Side-chain changes in an antibody Fv designed against a helix-turn-helix protein

The starting design was an antibody Fv modelled against two helical stretches and the connecting loop of a helix-turn-helix domain protein from Bacillales, with its edge reaching a further helix.

Target: MRVLIKLDKILNERDMSQHELSRLTGIRQPSVNEMCRNQTQRLPLDNLAKICEVLECDISDVLELKRD

Starting design: VH: QVQLQQSGAEVKKPGSSVKVSCKASGGNFRREVTSWVRQAPGQGLEWMGGIIPGYGSINYAQKFQGRVTITADESTSTAYMELSSLRSEDTAVYYCAQTYKGYRIAFYWGKGTLVTVSS VL: SYVLTQPPSASGTPGQRVAISCSGSNSNVGRRNVHWYQQLPGAAPKLLIYSNKYRPSGVPDRFSGSNSGTSASLAISRLQSEDEADYYCAAKDRSLETTVFGGGTKVTVL

The predicted pose of the binder on its target:
Amino acid sequence: MRVLIKLDKILNERDMSQHELSRLTGIRQPSVNEMCRNQTQRLPLDNLAKICEVLECDISDVLELKRD
Amino acid sequence: QVQLQQSGAEVKKPGSSVKVSCKASGGNFRREVTSWVRQAPGQGLEWMGGIIPGYGSINYAQKFQGRVTITADESTSTAYMELSSLRSEDTAVYYCAQTYKGYRIAFYWGKGTLVTVSS
Amino acid sequence: SYVLTQPPSASGTPGQRVAISCSGSNSNVGRRNVHWYQQLPGAAPKLLIYSNKYRPSGVPDRFSGSNSGTSASLAISRLQSEDEADYYCAAKDRSLETTVFGGGTKVTVL
Repeated sequence: MRVLIKLDKILNERDMSQHELSRLTGIRQPSVNEMCRNQTQRLPLDNLAKICEVLECDISDVLELKRD
Repeated sequence: QVQLQQSGAEVKKPGSSVKVSCKASGGNFRREVTSWVRQAPGQGLEWMGGIIPGYGSINYAQKFQGRVTITADESTSTAYMELSSLRSEDTAVYYCAQTYKGYRIAFYWGKGTLVTVSS
Repeated sequence: SYVLTQPPSASGTPGQRVAISCSGSNSNVGRRNVHWYQQLPGAAPKLLIYSNKYRPSGVPDRFSGSNSGTSASLAISRLQSEDEADYYCAAKDRSLETTVFGGGTKVTVL
């Protein structure tokens, strides 16, 4: 099992850039990019909360548990 | 449903300013983008700028930077666009538009405000 | 001048298919979603297609959108007299950090 970060999918559906999300959340652009590419090794809980607040979505919209 | 009520038509002299209002009912004014798009007679659509009131996030098209001011009043759910140093080529219909449910796409449009600049 | 390029006009007879092109660049259409607006005579623009291909509620399925590379296309199948309007493509531009429009295409139903 692995955790998939669906942030890139949400941003595309919303027509929102990574730069806009970075500006609205205060999260650094490289961290947003790493999340969108599923290359981050850590996801701070406060960053997750900021993302959900700005996108007005739930944690389950951002994260999905994948089976092999 | 979101509805956008714009202020009435205006006739202005060159060199003056105009301030157009856009009152939103419904939706989430604080978190949505309210943007301004103008259309000169017989011409196409031209994006001028937009605001996210809750974040104070304002963006202007380069062409209008320095002449346009976009503001918002959250207590009345009203956005404003002020265009200064008016010229005859600023004669146009000015539309406000608003996004929906976090989608950065203009789903709702006001009926437009005609601004006529003449001597 | 408009950042996105559209033909100034297109025409067809009732029942035909009309397609409208929208040419951009890698700073807009090539990297960002395309939206289409219909403007009936004397009216405000109305969102017709969003995010390349999706129709808002109330838009008939004879309107469809597609894109490839730095170009997008709006197709109107089974053309009807009420489709006579101006049509605008729009996209965000990464270099300008703004929304950009095409110059519009007037569709005439013959």

Residues are numbered sequentially along each chain. Target Asp15, in the loop, was surrounded by light-chain Arg32, His35 and Lys92 and heavy-chain Ile105. Heavy-chain Tyr103 and Arg104 met the flanking residues, while heavy-chain Ile52 and Tyr55 covered target Leu24. Every effect reported here was calculated from a predicted structure, so neither structures nor outcomes were measured.

1. Heavy-chain Arg104Lys changed a CDR-H3 residue that formed a backbone hydrogen bond with target Arg14, lay against Met16 and Glu20, and made a salt bridge with Glu20. The change was predicted to weaken binding. No reliable placement emerged, but since lysine kept the charge, arginine's reach or flat guanidinium group probably mattered.

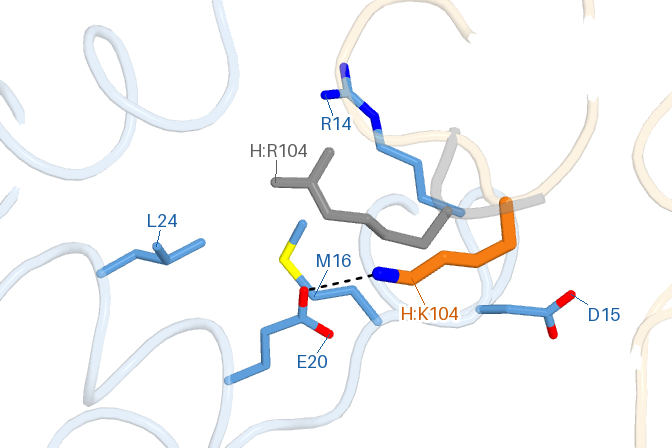
Heavy-chain Arg104Lys, with the old side chain gray, the new one orange, and target Arg14, Asp15, Met16, Glu20 and Leu24 blue. Here and below, any dashes link polar atoms that lie close in one sampled model; the text goes by what most predictions agree on, which may be fewer bonds.

2. Heavy-chain Tyr103Asp replaced a ring resting against target Glu13 and Arg14. It was expected to reduce affinity greatly. The complex could not be modelled with confidence, though losing the ring and placing an acid near Glu13 were both plausible causes.

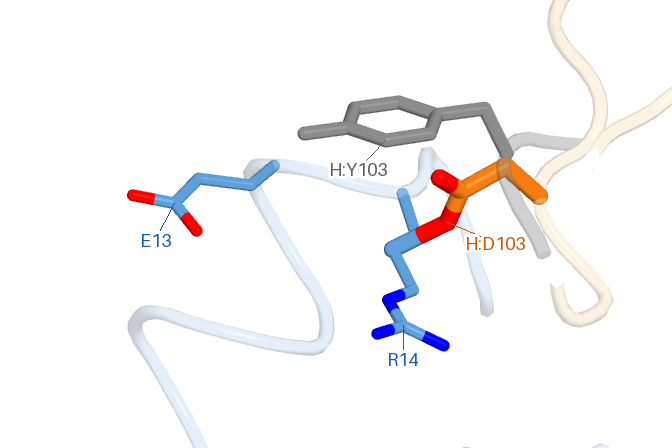
Heavy-chain Tyr103Asp beside target Glu13 and Arg14.

3. Light-chain Ser51Thr added a methyl group to a CDR-L2 residue that grazed target Glu13. This was predicted to be harmful. The resulting pose was uncertain, so crowding by the branched side chain remained only a guess.

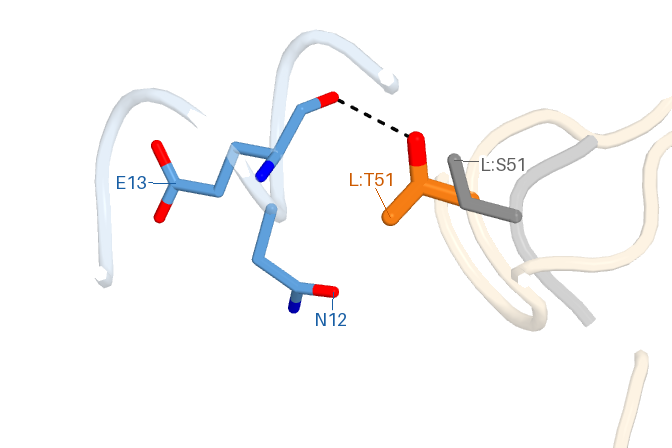
Light-chain Ser51Thr near target Asn12 and Glu13.

4. Light-chain Tyr54Lys altered a CDR-L2 position with no lasting target contact. The variant was predicted to strengthen binding and became the running best. The lysine made no lasting contact either, although longer-range attraction to acids such as target Glu13 may have contributed.

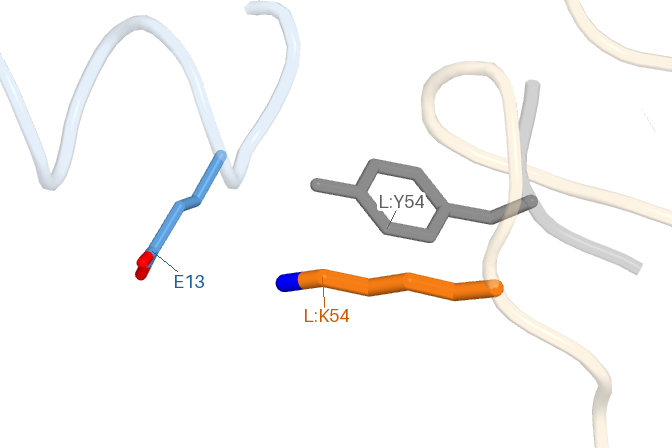
Light-chain Tyr54Lys with target Glu13.

5. Light-chain Asn33Leu removed a CDR-L1 amide that hydrogen-bonded to the backbone of target Asn12. Affinity was expected to fall. Leucine settled against target Asp15, which lost its contacts with light-chain Arg32 and heavy-chain Ile105. New links from light-chain Lys92 to target Glu20 and light-chain Glu97 to target Ser17 apparently did not compensate.

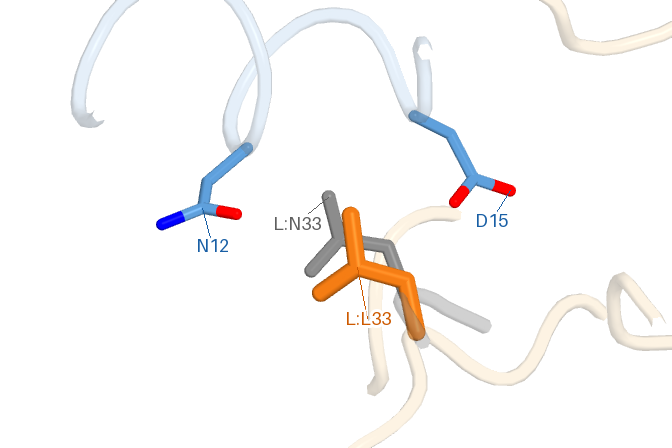
Light-chain Asn33Leu with target Asn12 and Asp15.

6. Heavy-chain Gly54Lys added a side chain at a CDR-H2 position that had no consistent contact with the target. It was expected to enhance affinity and was carried forward. The lysine formed a salt bridge with target Glu53, the likely source of the gain.

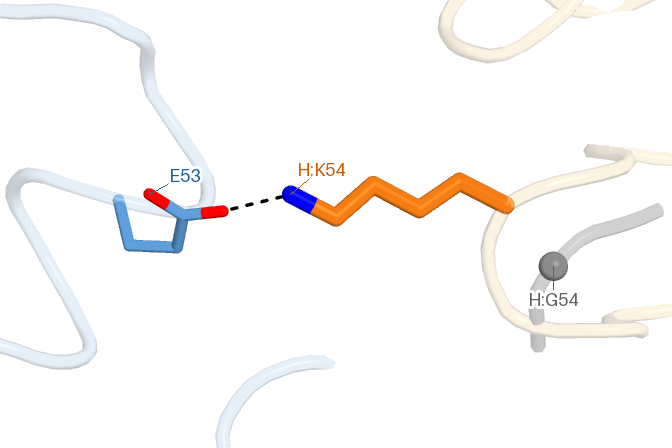
Heavy-chain Gly54Lys with target Glu53.

7. Heavy-chain Ser57Asn and Tyr103Thr came together. In the running best, the serine brushed target Arg23 and Leu24, and the tyrosine lay against Glu13 and Arg14. The pair was predicted to be harmless but brought no gain and was not kept. Asparagine brushed only Arg23, threonine retained Arg14, and light-chain Asn33 gained a hydrogen bond to target Asn12. The ring therefore seemed dispensable, at least in this combination.

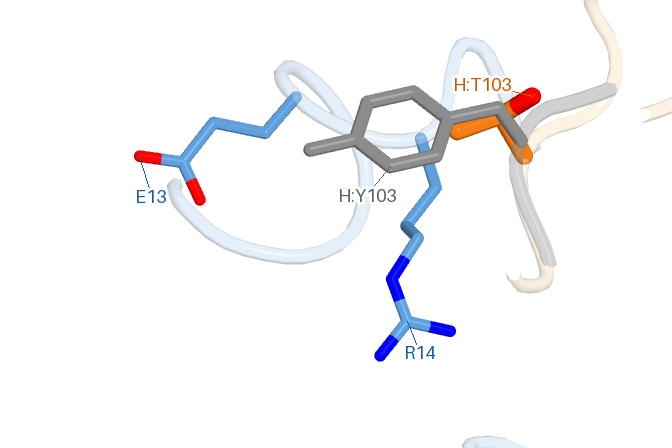
Heavy-chain Tyr103Thr beside target Glu13 and Arg14.

8. Heavy-chain Gly56Asp in CDR-H2 and light-chain Arg94Ile in CDR-L3 changed residues that lacked stable target contacts. Together they were predicted to be helpful, and both entered the running best. Neither new residue engaged the target, although light-chain Asn33 gained a hydrogen bond to target Asn12. The benefit may have come indirectly through loop shape and could not be assigned to either change.

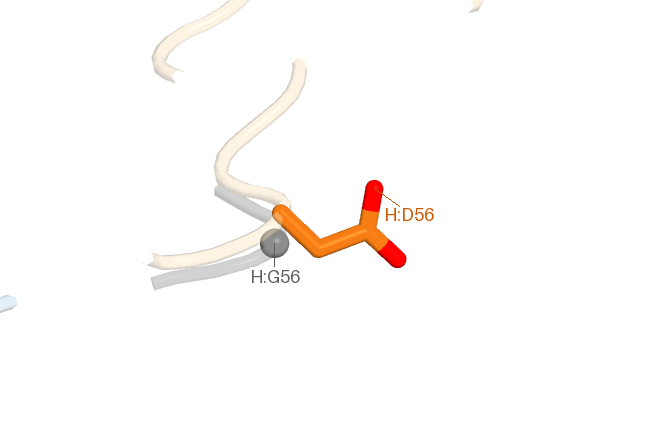
Heavy-chain Gly56Asp, with no target residue close enough to show.

9. Light-chain Lys92Arg exchanged the CDR-L3 lysine that formed a salt bridge with target Asp15. The exchange was predicted to weaken binding. Arginine only skimmed Asp15, which also lost its contacts with light-chain Arg32 and heavy-chain Ile105. The bulkier group probably fitted this crowded site poorly despite its matching charge.

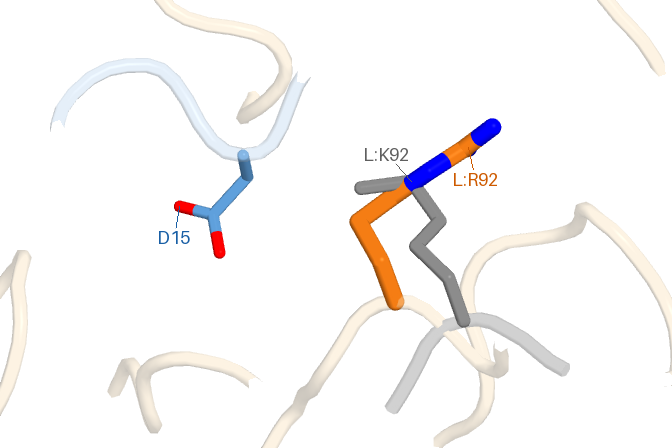
Light-chain Lys92Arg beside target Asp15.

10. Light-chain Arg31Gly, at a CDR-L1 position without a regular target partner, accompanied light-chain Lys92Arg at the salt bridge to target Asp15. This variant was expected to reduce affinity. Arg92 lay against Asp15 but paired its charge with target Glu20. Light-chain Asn33 and Ile94 gained contacts with target Asp15 and Ser17, respectively. These apparently did not offset the loss of heavy-chain packing against target Asp15 and Met16 and of the hydrogen bond from light-chain Arg32 to the Asp15 backbone.

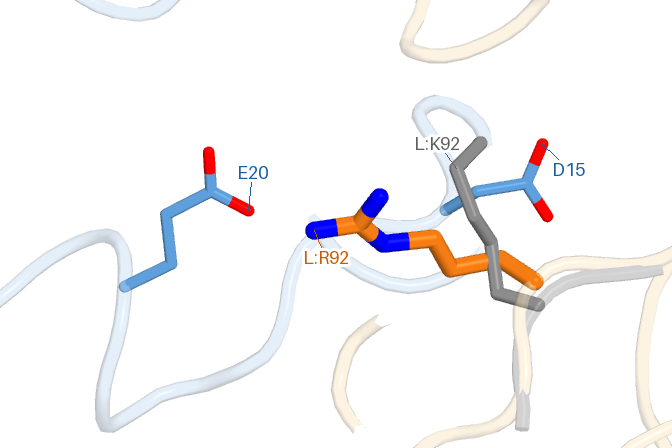
Light-chain Lys92Arg with target Asp15 and Glu20, the old binder overlaid on the new pose.

11. Heavy-chain Arg30Ser, in CDR-H1 and without a stable target contact, was combined with light-chain Lys92Arg, again replacing a partner of target Asp15. The combination was predicted to be harmful. Ser30 found no partner, and Arg92 scarcely reached Asp15. That aspartate lost heavy-chain Ile105 and its backbone bond to light-chain Arg32, while heavy-chain Arg31 lost its salt bridge to target Glu56. Disruption around Asp15 was again a likely cause.

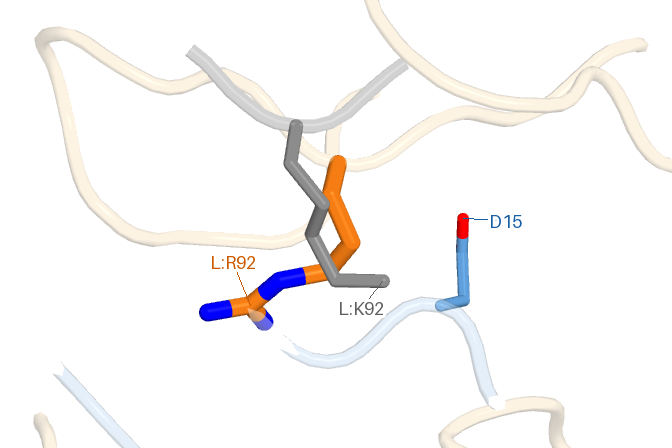
Light-chain Lys92Arg with target Asp15.

12. Heavy-chain Arg30Ser alone replaced the same unengaged arginine. It was predicted to leave binding about the same and was not retained. Serine also stayed off the target, which suggested that light-chain Lys92Arg had caused the preceding decline.

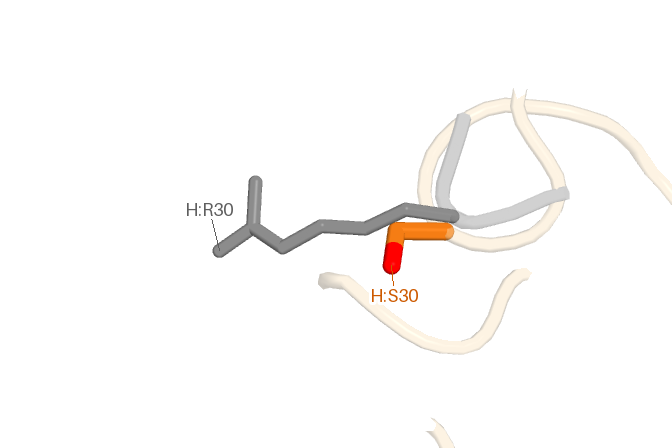
Heavy-chain Arg30Ser, with no target residue within drawing distance.

13. Heavy-chain Arg31Ser shortened a residue that lay against target Glu56 and formed a salt bridge with it. Little change in affinity was expected, and the running best stood. Serine hydrogen-bonded to Glu56, apparently an adequate substitute for the charge pair.

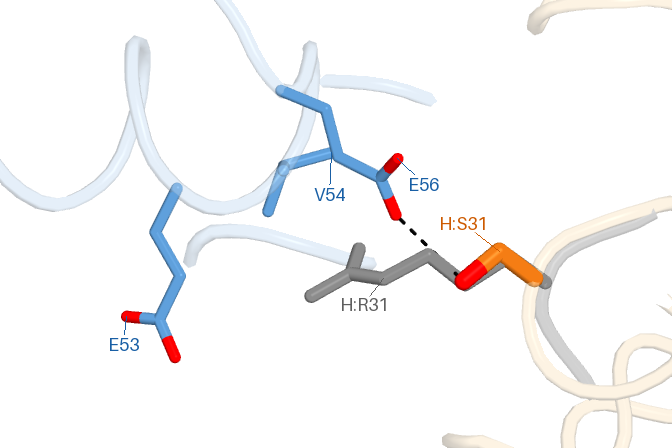
Heavy-chain Arg31Ser near target Glu53, Val54 and Glu56.

14. Light-chain Arg32Glu reversed the charge of a CDR-L1 residue that held both the carboxylate and the backbone of target Asp15. It was predicted to weaken binding severely. Glutamate sat close to Asp15, presumably turning attraction into repulsion. Hydrogen bonds from light-chain Asn33 to target Asn12 and light-chain Glu97 to target His19 also disappeared.

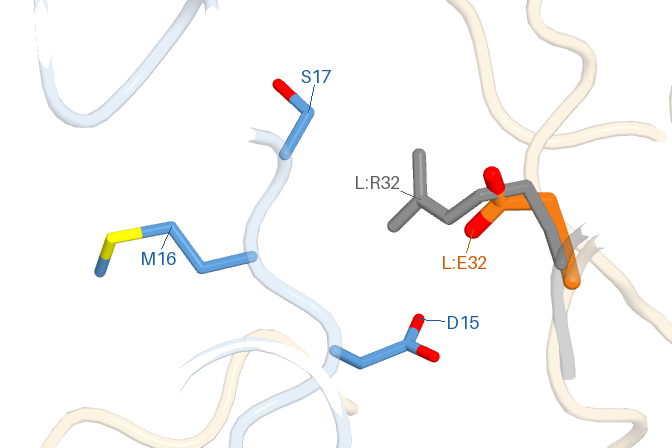
Light-chain Arg32Glu with target Asp15, Met16 and Ser17.

15. Heavy-chain Ile52Leu and light-chain Lys92Arg altered the hydrophobic contact with target Leu24 and a salt bridge to target Asp15, respectively. The pair was expected to reduce affinity. Leucine still covered Leu24, whereas Arg92 touched Asp15 without a salt bridge. Light-chain Asn33 gained contacts with Asp15, but light-chain Arg32 and heavy-chain Ile105 lost theirs. This resembled Lys92Arg alone, leaving the leucine's own effect unresolved.

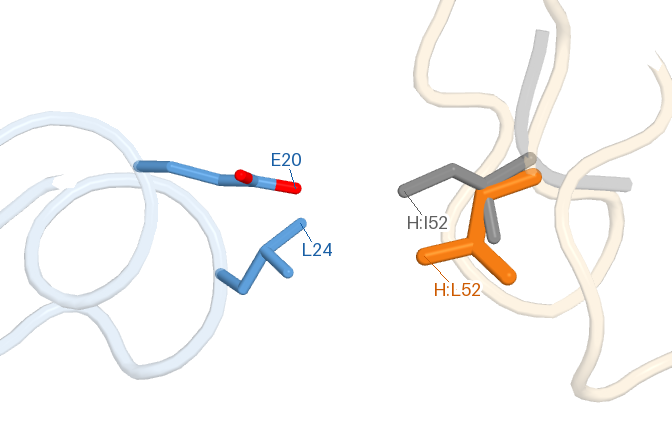
Heavy-chain Ile52Leu near target Glu20 and Leu24.

16. Heavy-chain Arg31Lys changed the salt-bridge partner of target Glu56, and light-chain His35Ile removed a ring that touched and hydrogen-bonded to target Asp15. The variant was predicted to be harmful. Lysine only grazed Glu56, and isoleucine made no lasting contact. Light-chain Arg32 released Asp15, while light-chain Asn33 and Lys92 gained contacts with it, Asn33 giving up a bond to target Asn12. Since heavy-chain position 31 had tolerated serine, losing the histidine seemed the likelier cause, though neither change was isolated.

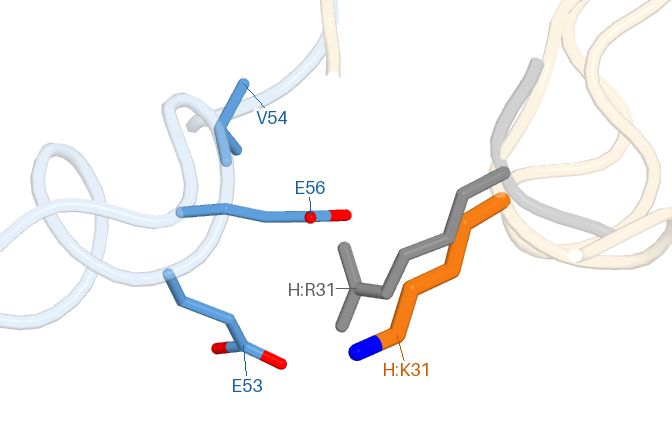
Heavy-chain Arg31Lys near target Glu53, Val54 and Glu56.

17. Light-chain Glu97Asp shortened a CDR-L3 acid that hydrogen-bonded to target His19. The change was predicted to be roughly neutral and was not adopted. Aspartate made only glancing contact with His19, implying that the bond had contributed little.

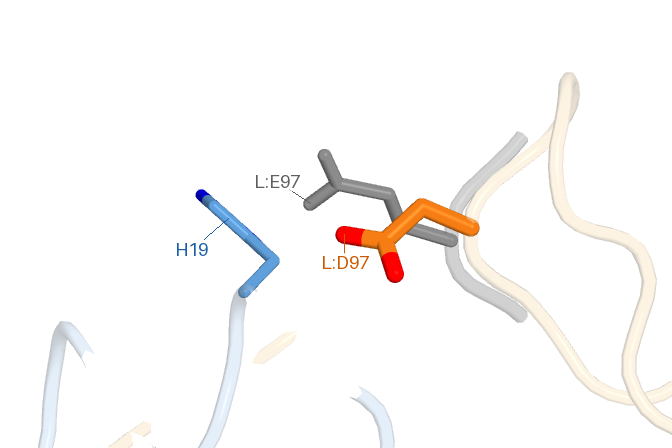
Light-chain Glu97Asp beside target His19.

Variant 8 was the best overall, carrying heavy-chain Gly54Lys and Gly56Asp with light-chain Tyr54Lys and Arg94Ile. Its interface was modelled with confidence, and it was predicted to bind far more strongly than the starting design.

Final design: VH: QVQLQQSGAEVKKPGSSVKVSCKASGGNFRREVTSWVRQAPGQGLEWMGGIIPKYDSINYAQKFQGRVTITADESTSTAYMELSSLRSEDTAVYYCAQTYKGYRIAFYWGKGTLVTVSS VL: SYVLTQPPSASGTPGQRVAISCSGSNSNVGRRNVHWYQQLPGAAPKLLIYSNKKRPSGVPDRFSGSNSGTSASLAISRLQSEDEADYYCAAKDISLETTVFGGGTKVTVL

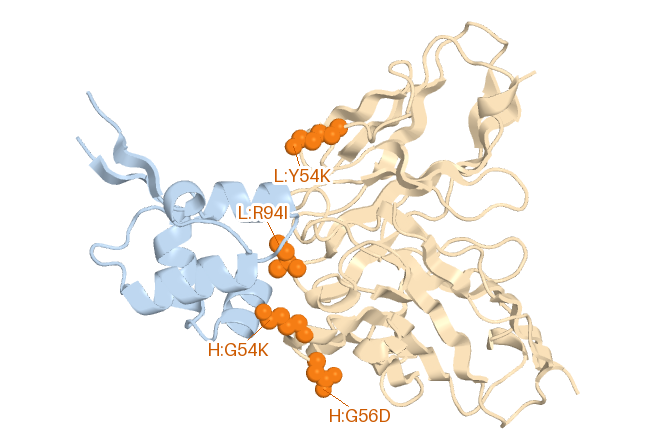
The final complex, with the target pale blue, the binder pale orange, and side chains that differ from the start as orange spheres.

Above all, the predictions favored an intact enclosure around target Asp15: positive light-chain Arg32 and Lys92, hydrogen-bonding light-chain His35, and nonpolar heavy-chain Ile105. Beside it, they preferred arginine at heavy-chain 104 for target Met16 and Glu20, asparagine at light-chain 33 for target Asn12, and the small serine at light-chain 51. Lysine was favored at position 54 of both chains, with the heavy-chain one reaching target Glu53. Heavy-chain Ile52 and Tyr55 kept their hydrophobic cover of target Leu24, although their importance was not separately tested. Heavy-chain 30 and 31 and light-chain 97 tolerated the single changes tried.

The predictions weighed most heavily against acids at light-chain 32 and heavy-chain 103, both next to target carboxylates. They also disfavored variants that made the polar residues around target Asp15 hydrophobic, and swaps between lysine and arginine at light-chain 92 or heavy-chain 104, where shape appeared to matter as well as charge.